Biochemist: The target is a gp53-like domain-containing protein from Pseudomonas, possibly a single domain of it.

Its sequence: MTPLRVFQAIAKRVVQASESIAGVAKIATQVQTDSGADTTTIVTPKTLRFGFSASLTTNGYIVFPSWLGGFIIQWIGLSTLGIQGAYSSFTLAFPNVCLAVFPSTLNGSAPGSVSLGAKNQNGFTLYSELLPCGFCAIAFGR

The starting 64-residue minibinder: DKAMKKFFRVLRKFLKKIARLRKKMAKAQKKGAKAAQKAHKQFMKEIMEGMKELMEAHEEAANS

The two are predicted to dock like this:
């Protein structure tokens, strides 16, 4: 194939790629790859490798990519429960569901238990045998 | 590519660790407040270490 014929073939084939027609498409951004909703862009190895989001702080989180199910792990490293049934907010609202919350007391020498009340996408409520109560928590969801 | 294979190996190890630690957390919750405290500390330590390892493998893959 001559250089001219290659150029001519390219020019005639500049159409949007689809399931039924070969063509050209834009490279997916990291946001598009993470969403999993875009049908007009090409996913690259880079965007697959780098779909994680994390904040490794005291009240931090790990967000897994959509191609790993979009799971979220987040934690509260130190907080205080002052009244029974008080609401605590997650750093990140779960987009779909909060599947589990594992609370623990931070009271060292006088260990009272803490009990999970309600949980939802935005947070949870706690009850404690002893108040005020320092607590930490780990939450899982998607 | 070699760096990409390492990234997925580290990722698989991390996911297995998370599954094991979650099971350990659930078991500790049944044992009592002190067991739960210990399990929380271990969970956080291993999660931070595992995520740092994954980020390092990610960086190596991005730079190769």
């Amino acid at each position: 194939m001559t250089p001219l014929r290659v150029f001519q073939a390219i020019a005639k084939r500049v159409v949007q790629a689809s399931e039924s027609i070969a063509g050209v498409a834009k490279i997916a951004t990291q946001v598009q790859t993470d969403s999993g909703a875009d049908t007009t862009t090409i996913v690259t190895p880079k965007t697959l490798r780098f779909g994680f989001s994390a904040s490794l702080t005291t009240n931090g989180y790990i967000v897994f990519p959509s191609w790993l199910g979009g799971f979220i792990i987040q934690w509260i490293g130190l907080s205080t429960l002052g009244i029974q049934g008080a609401y605590s907010s997650f750093t990140l609202a779960f987009p779909n569901v909060c599947l589990a919350v594992f609370p623990s007391t931070l009271n060292g020498s006088a260990p009272g238990s803490v009990s999970l009340g309600a949980k939802n996408q935005n947070g949870f409520t706690l009850y404690s045998e002893l108040l005020p109560c320092g607590f930490c928590a780990i939450a899982f969801g998607r | 590519d070699k760096a990409m294979k390492k990234f997925f190996r580290v990722l698989r190890k991390f996911l297995k660790k998370i599954a094991r630690l979650r099971k350990k957390m659930a078991k500790a919750q049944k044992k009592g407040a002190k067991a739960a405290q210990k399990a929380h500390k271990q969970f956080m330590k291993e999660i931070m270490e595992g995520m740092k390892e994954l980020m390092e493998a990610h960086e190596e893959a991005a730079n190769s």

What is the site like?

Structural biologist: The binder's two helices lie across largely hydrophobic strands and neighboring loops and helices. Nothing here is measured; both structures and outcomes are computed predictions.

Biochemist: The first trial pairs L15N with F43L. Binder L15 touches target F64, and binder F43 meets target I73, I138 and F140. Which way does affinity move?

Structural biologist: Sharply downward, by prediction. The binder has no reliable placement. Lost hydrophobic packing is a plausible cause, but neither edit is isolated.

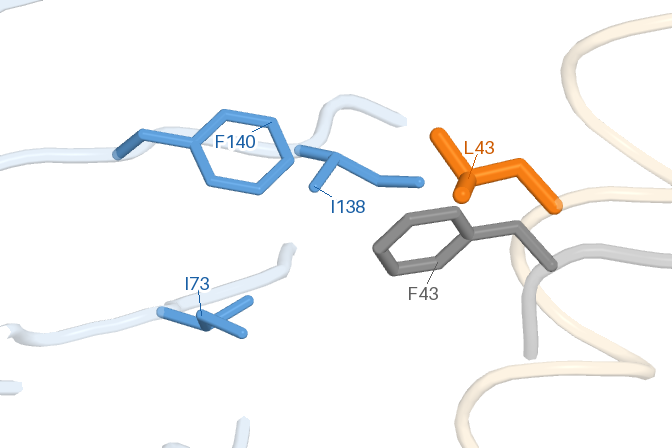
F43L beside target I73, I138 and F140, with the old side chain gray, the new one orange and target residues blue. Only one of the repeated predictions is pictured each time, with dashes for its possible hydrogen bonds; only those that persist from model to model count as bonds in the text.

Biochemist: Binder D1, at the chain's tip, grazes target R49. Does D1W leave binding unchanged?

Structural biologist: No, predicted binding goes down. The tryptophan finds no lasting partner, and the contacts don't explain the drop.

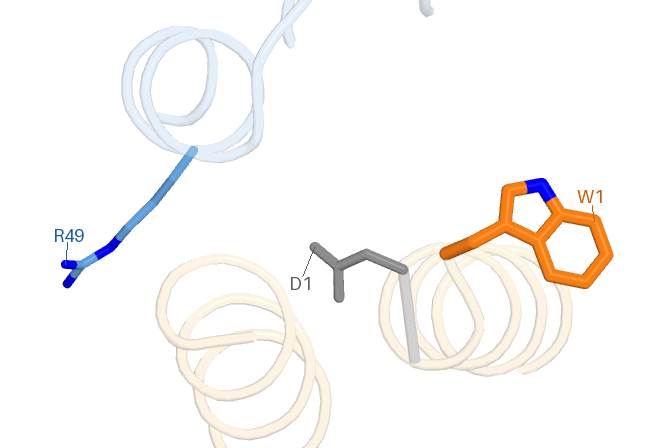
D1W with target R49.

Biochemist: In helix 1, L11 touches target F52, W67 and L68, while Q29 meets target F102 and hydrogen-bonds to P103's backbone. Is L11V with Q29Y likely to be harmful?

Structural biologist: Yes, it is predicted to be. Tyrosine keeps glutamine's contacts and adds packing against target P103, but valine reaches only L68. The shorter side chain may be responsible.

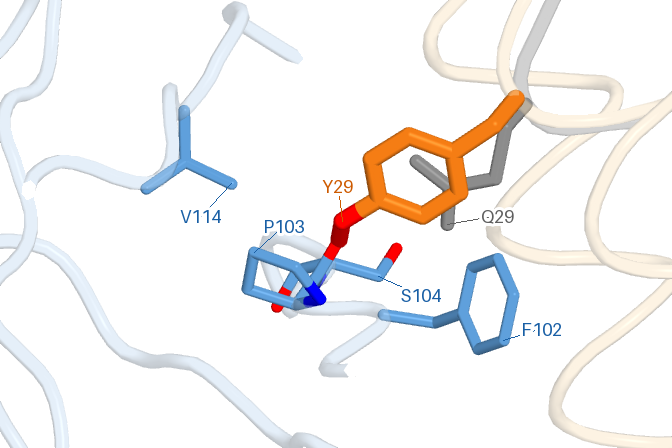
Q29Y with target F102, P103, S104 and V114.

Biochemist: Binder F8 rests on target W67, and binder L54 on target F52. Where does affinity go with F8Y and L54E?

Structural biologist: Far downward in the model, with no dependable pose. Both edits add polarity against aromatic rings, and burying glutamate's charge could be especially costly.

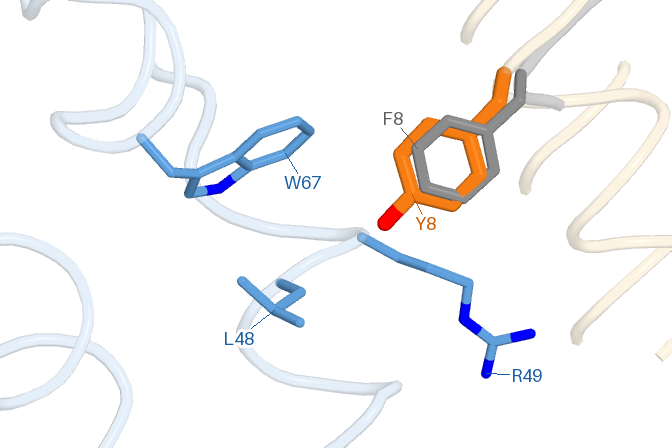
F8Y, overlaid on the earlier pose, with target L48, R49 and W67.

Biochemist: In helix 2, H40 lies against target C136, A137 and I138, and A62 brushes target R49. Do H40A and A62V leave binding unchanged?

Structural biologist: No, computed binding falls steeply. Valine reaches target P45, but alanine hardly engages the strand, and binder M48 loses target L56. Alanine may be too small, though either edit could be responsible.

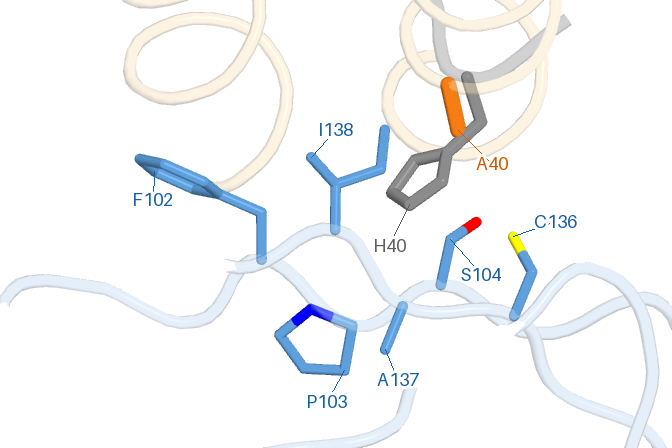
H40A with target S104, C136, A137 and I138.

Biochemist: Binder M25 contacts target F102 and I138, and binder A36 skims target S104. Are M25L and A36R likely to hurt?

Structural biologist: No, they are predicted to help, and both enter the working design. Leucine adds target F140, and arginine hydrogen-bonds to the backbone of target V114. Fuller packing, the new bond or both could account for it.

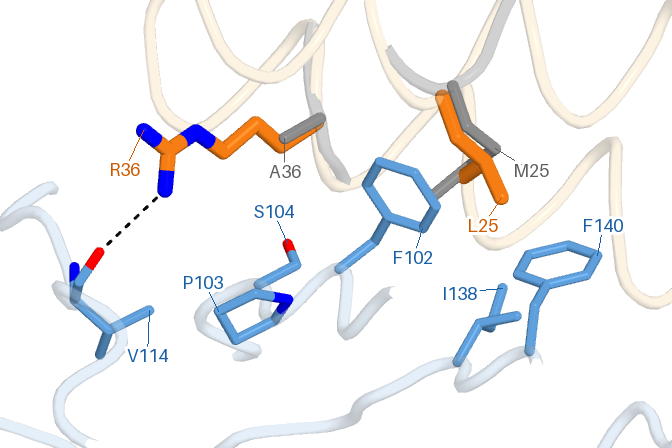
M25L and A36R with target F102, V114, I138 and F140.

Biochemist: Binder F14 sits on target F64, and binder M44 on target W75. Which direction does affinity take with F14Y and M44F?

Structural biologist: Steeply downward, in the prediction. The binder shifts, tyrosine meeting target I73 and phenylalanine target C136, and binder R36 loses its bond. The bulkier side chains may not fit the previous arrangement.

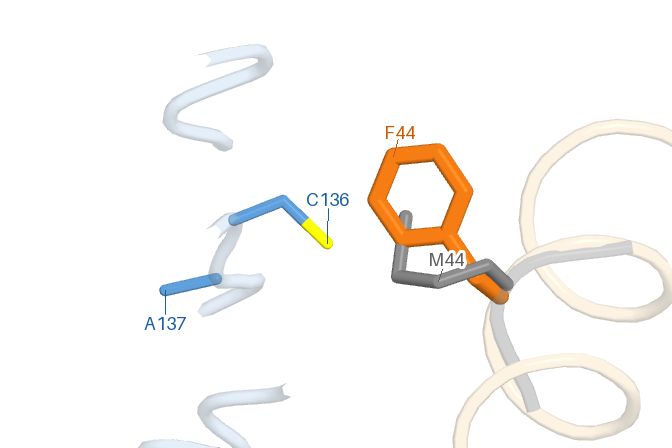
M44F with target C136 and A137, the old binder overlaid on the new pose.

Biochemist: Binder I18 touches target F64 and I73, while binder F43 covers target I73, I138 and F140. Is binding unchanged by I18Y and F43V?

Structural biologist: No, modelled binding weakens. Tyrosine meets target F71, I73 and F140 and bonds to the I72 and G141 backbones, but valine retains only I138. The additions apparently don't repay the lost packing.

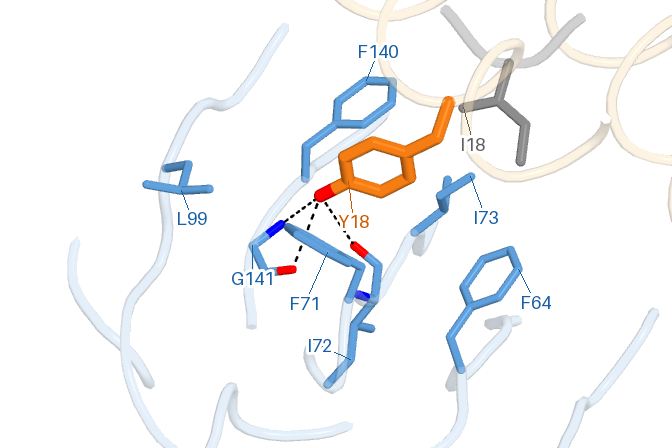
I18Y with target F64, F71, I72, I73, F140 and G141.

Biochemist: Binder R22 leans on target F102 and F140, and binder A33 lightly touches target S104, T105, P111 and G112. Are R22V and A33S likely to be harmful?

Structural biologist: No, a benefit is predicted, and both join the working design. Valine contacts target F7 and F140, and serine hydrogen-bonds to the backbone of target G112. Each plausibly suits its surroundings, a nonpolar group among rings and a small hydroxyl beside a loop.

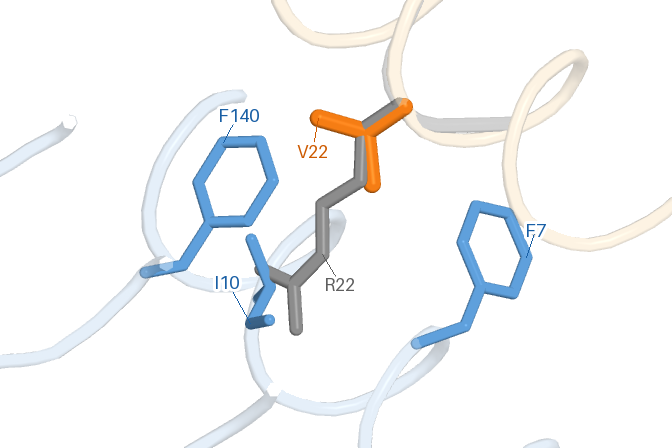
R22V with target F7, I10 and F140, the old binder overlaid on the new pose.

Biochemist: H58, late in binder helix 2, now touches target L48. Which way does H58M move affinity?

Structural biologist: Upward, as computed, so it is carried forward. Methionine settles against target F52, and binder F7, F8 and V22 gain target W67, I27 and P3, respectively. A flexible, nonpolar side chain may let the whole binder seat better.

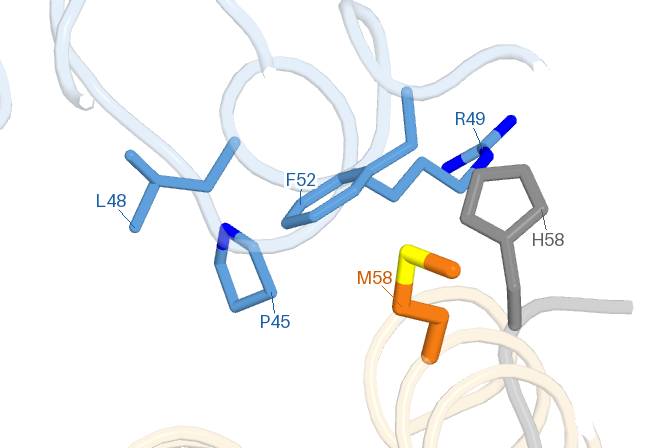
H58M with target P45, L48, R49 and F52.

Biochemist: Binder Q37 hydrogen-bonds with target S104, T105 and L106. Does Q37N leave binding unchanged?

Structural biologist: Yes, roughly, in the model. The shorter amide residue keeps bonds to target S104 and the T105 backbone, which may suffice, although binder H40 loses its bond to target F102. The working design keeps glutamine.

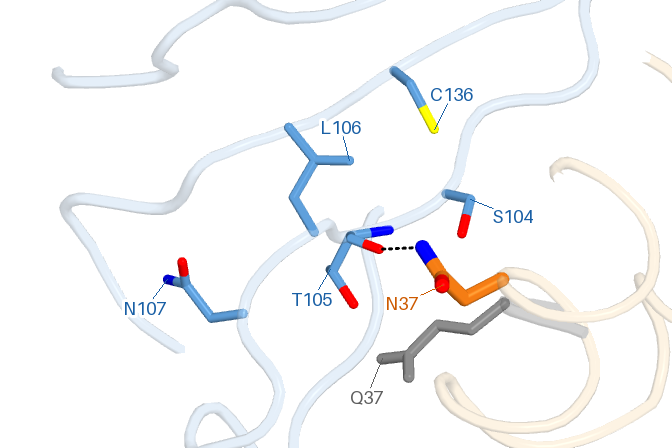
Q37N with target S104, T105, L106 and N107.

Biochemist: R12, in binder helix 1, contacts target V15. Is R12K likely to do harm?

Structural biologist: No, it is expected to be neutral. Lysine makes the same contact, probably because both residues have long aliphatic stems. Arginine stays.

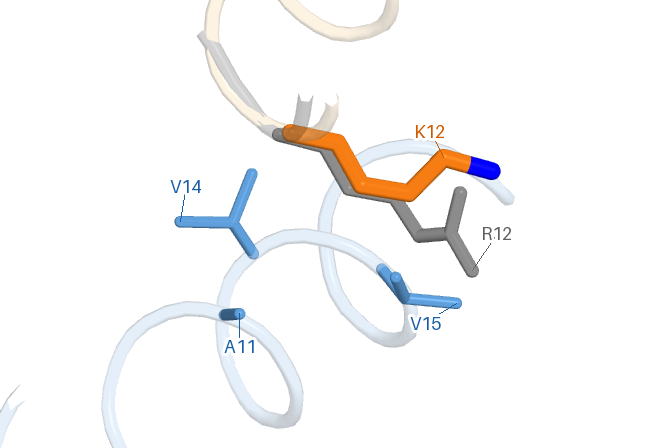
R12K with target A11, V14 and V15.

Biochemist: Binder V22 touches target P3, L4 and F140, and binder S33 bonds to target G112. Where do V22R and S33H send affinity?

Structural biologist: Far downward, by prediction, leaving no trustworthy pose. Earlier designs accommodate arginine at 22, so the bulky histidine is suspect, but the binder has since changed and neither edit is isolated.

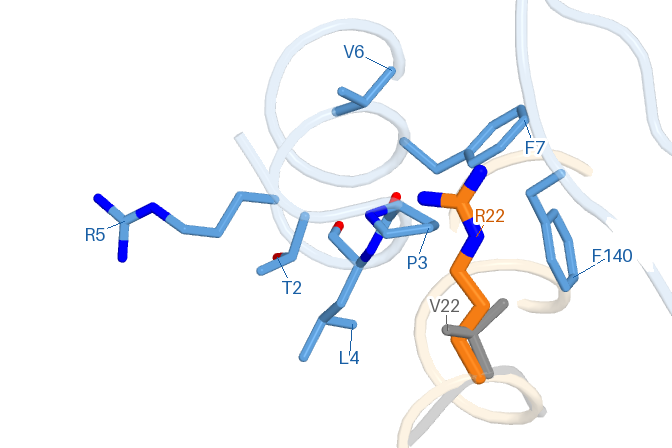
V22R, overlaid on the earlier pose, with target P3, L4, F7 and F140.

Biochemist: Binder K23 meets target L4, and binder L25 meets target F102, I138 and F140. Do K23M and L25F leave binding as it is?

Structural biologist: No, predicted binding declines. Methionine keeps target L4, but phenylalanine misses target F140. Among other rearrangements, binder F8 loses target I27 and binder F14 loses target F64. The larger ring may disturb the fit.

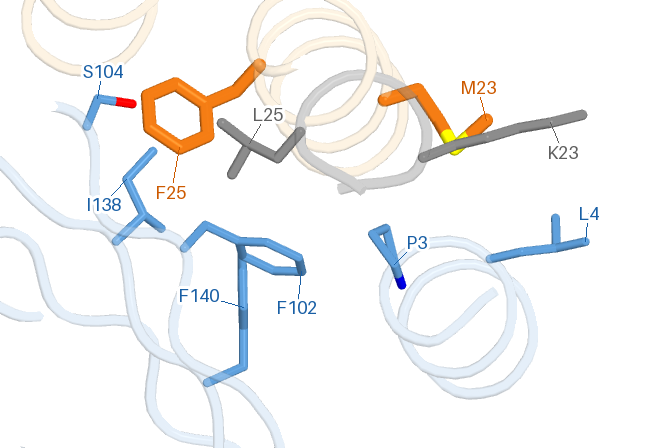
L25F and K23M with target L4, F102, I138 and F140.

Biochemist: Binder L15 now nestles among target F7, I10, A11, V14 and F64. Binder H40 spans target F102 to S104 and C136 to I138. Are L15R and H40D likely to be harmful?

Structural biologist: Yes, severely so in the prediction, and no reliable pose emerges. Both put charge into packed surroundings, where shedding water is probably costly.

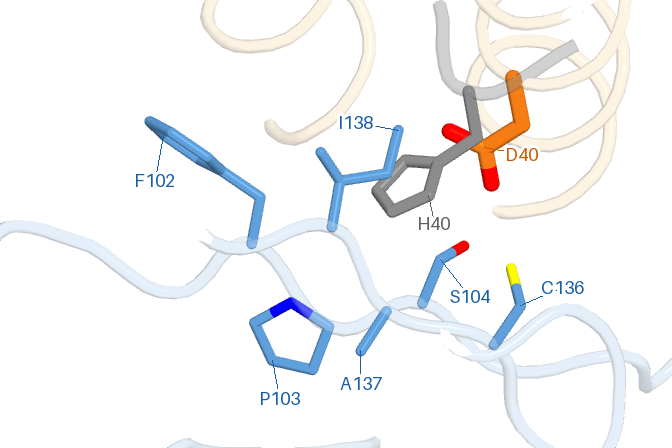
H40D with target F102 to S104 and C136 to I138.

Biochemist: Besides that packing, binder H40 bonds to the backbone of target F102. Which direction does affinity move with H40T?

Structural biologist: Nowhere much; predicted affinity stays put. Threonine keeps only target C136 and I138, and some contacts elsewhere go. Gains may compensate, including binder R36 bonding to target P103 and binder I47 meeting target W75. Histidine stays, but seems replaceable.

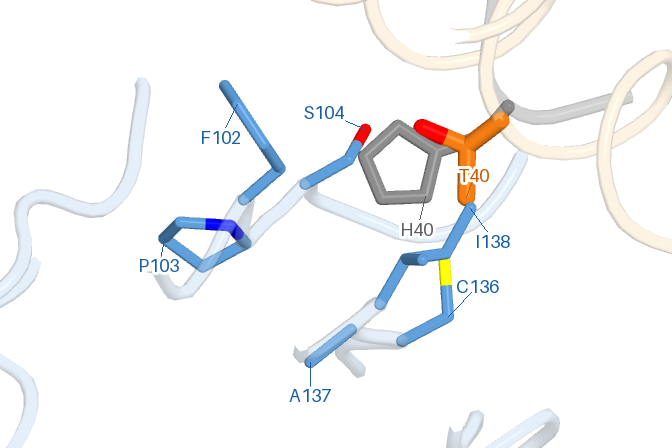
H40T with target F102, C136 and I138.

Biochemist: Which design is best overall?

Structural biologist: The working design with R22V, M25L, A33S, A36R and H58M. It is predicted to bind far better than the start, with a confidently modelled interface.

Its sequence: DKAMKKFFRVLRKFLKKIARLVKKLAKAQKKGSKARQKAHKQFMKEIMEGMKELMEAMEEAANS

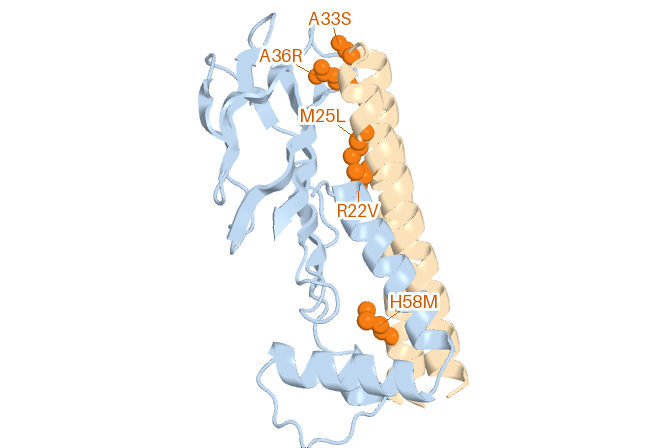
The final complex, with the target pale blue, the binder pale orange and side chains that differ from the start as orange spheres.

Biochemist: So what does this target want from a binder?

Structural biologist: The predictions favor a long hydrophobic face. On binder helix 1, F8, L11, F14, L15 and I18 cover the region around target F64 and W67, while compact aliphatic residues at 22 and 25 meet target F140. On helix 2, F43 and M44 cover the target's strands, and L54 and M58 meet target F52. Only methionine at 58 shows its benefit in isolation.

Near the turn between the helices, they favor polar side chains that reach the target's backbone, as binder Q29, S33, R36 and Q37 do. The binder tolerates lysine at 12, asparagine at 37 and threonine at 40. They disfavor added charge or polarity on the hydrophobic face, smaller residues at 11 and 43, and more bulk at 25, 33 and 44, though these warnings all rest on paired edits.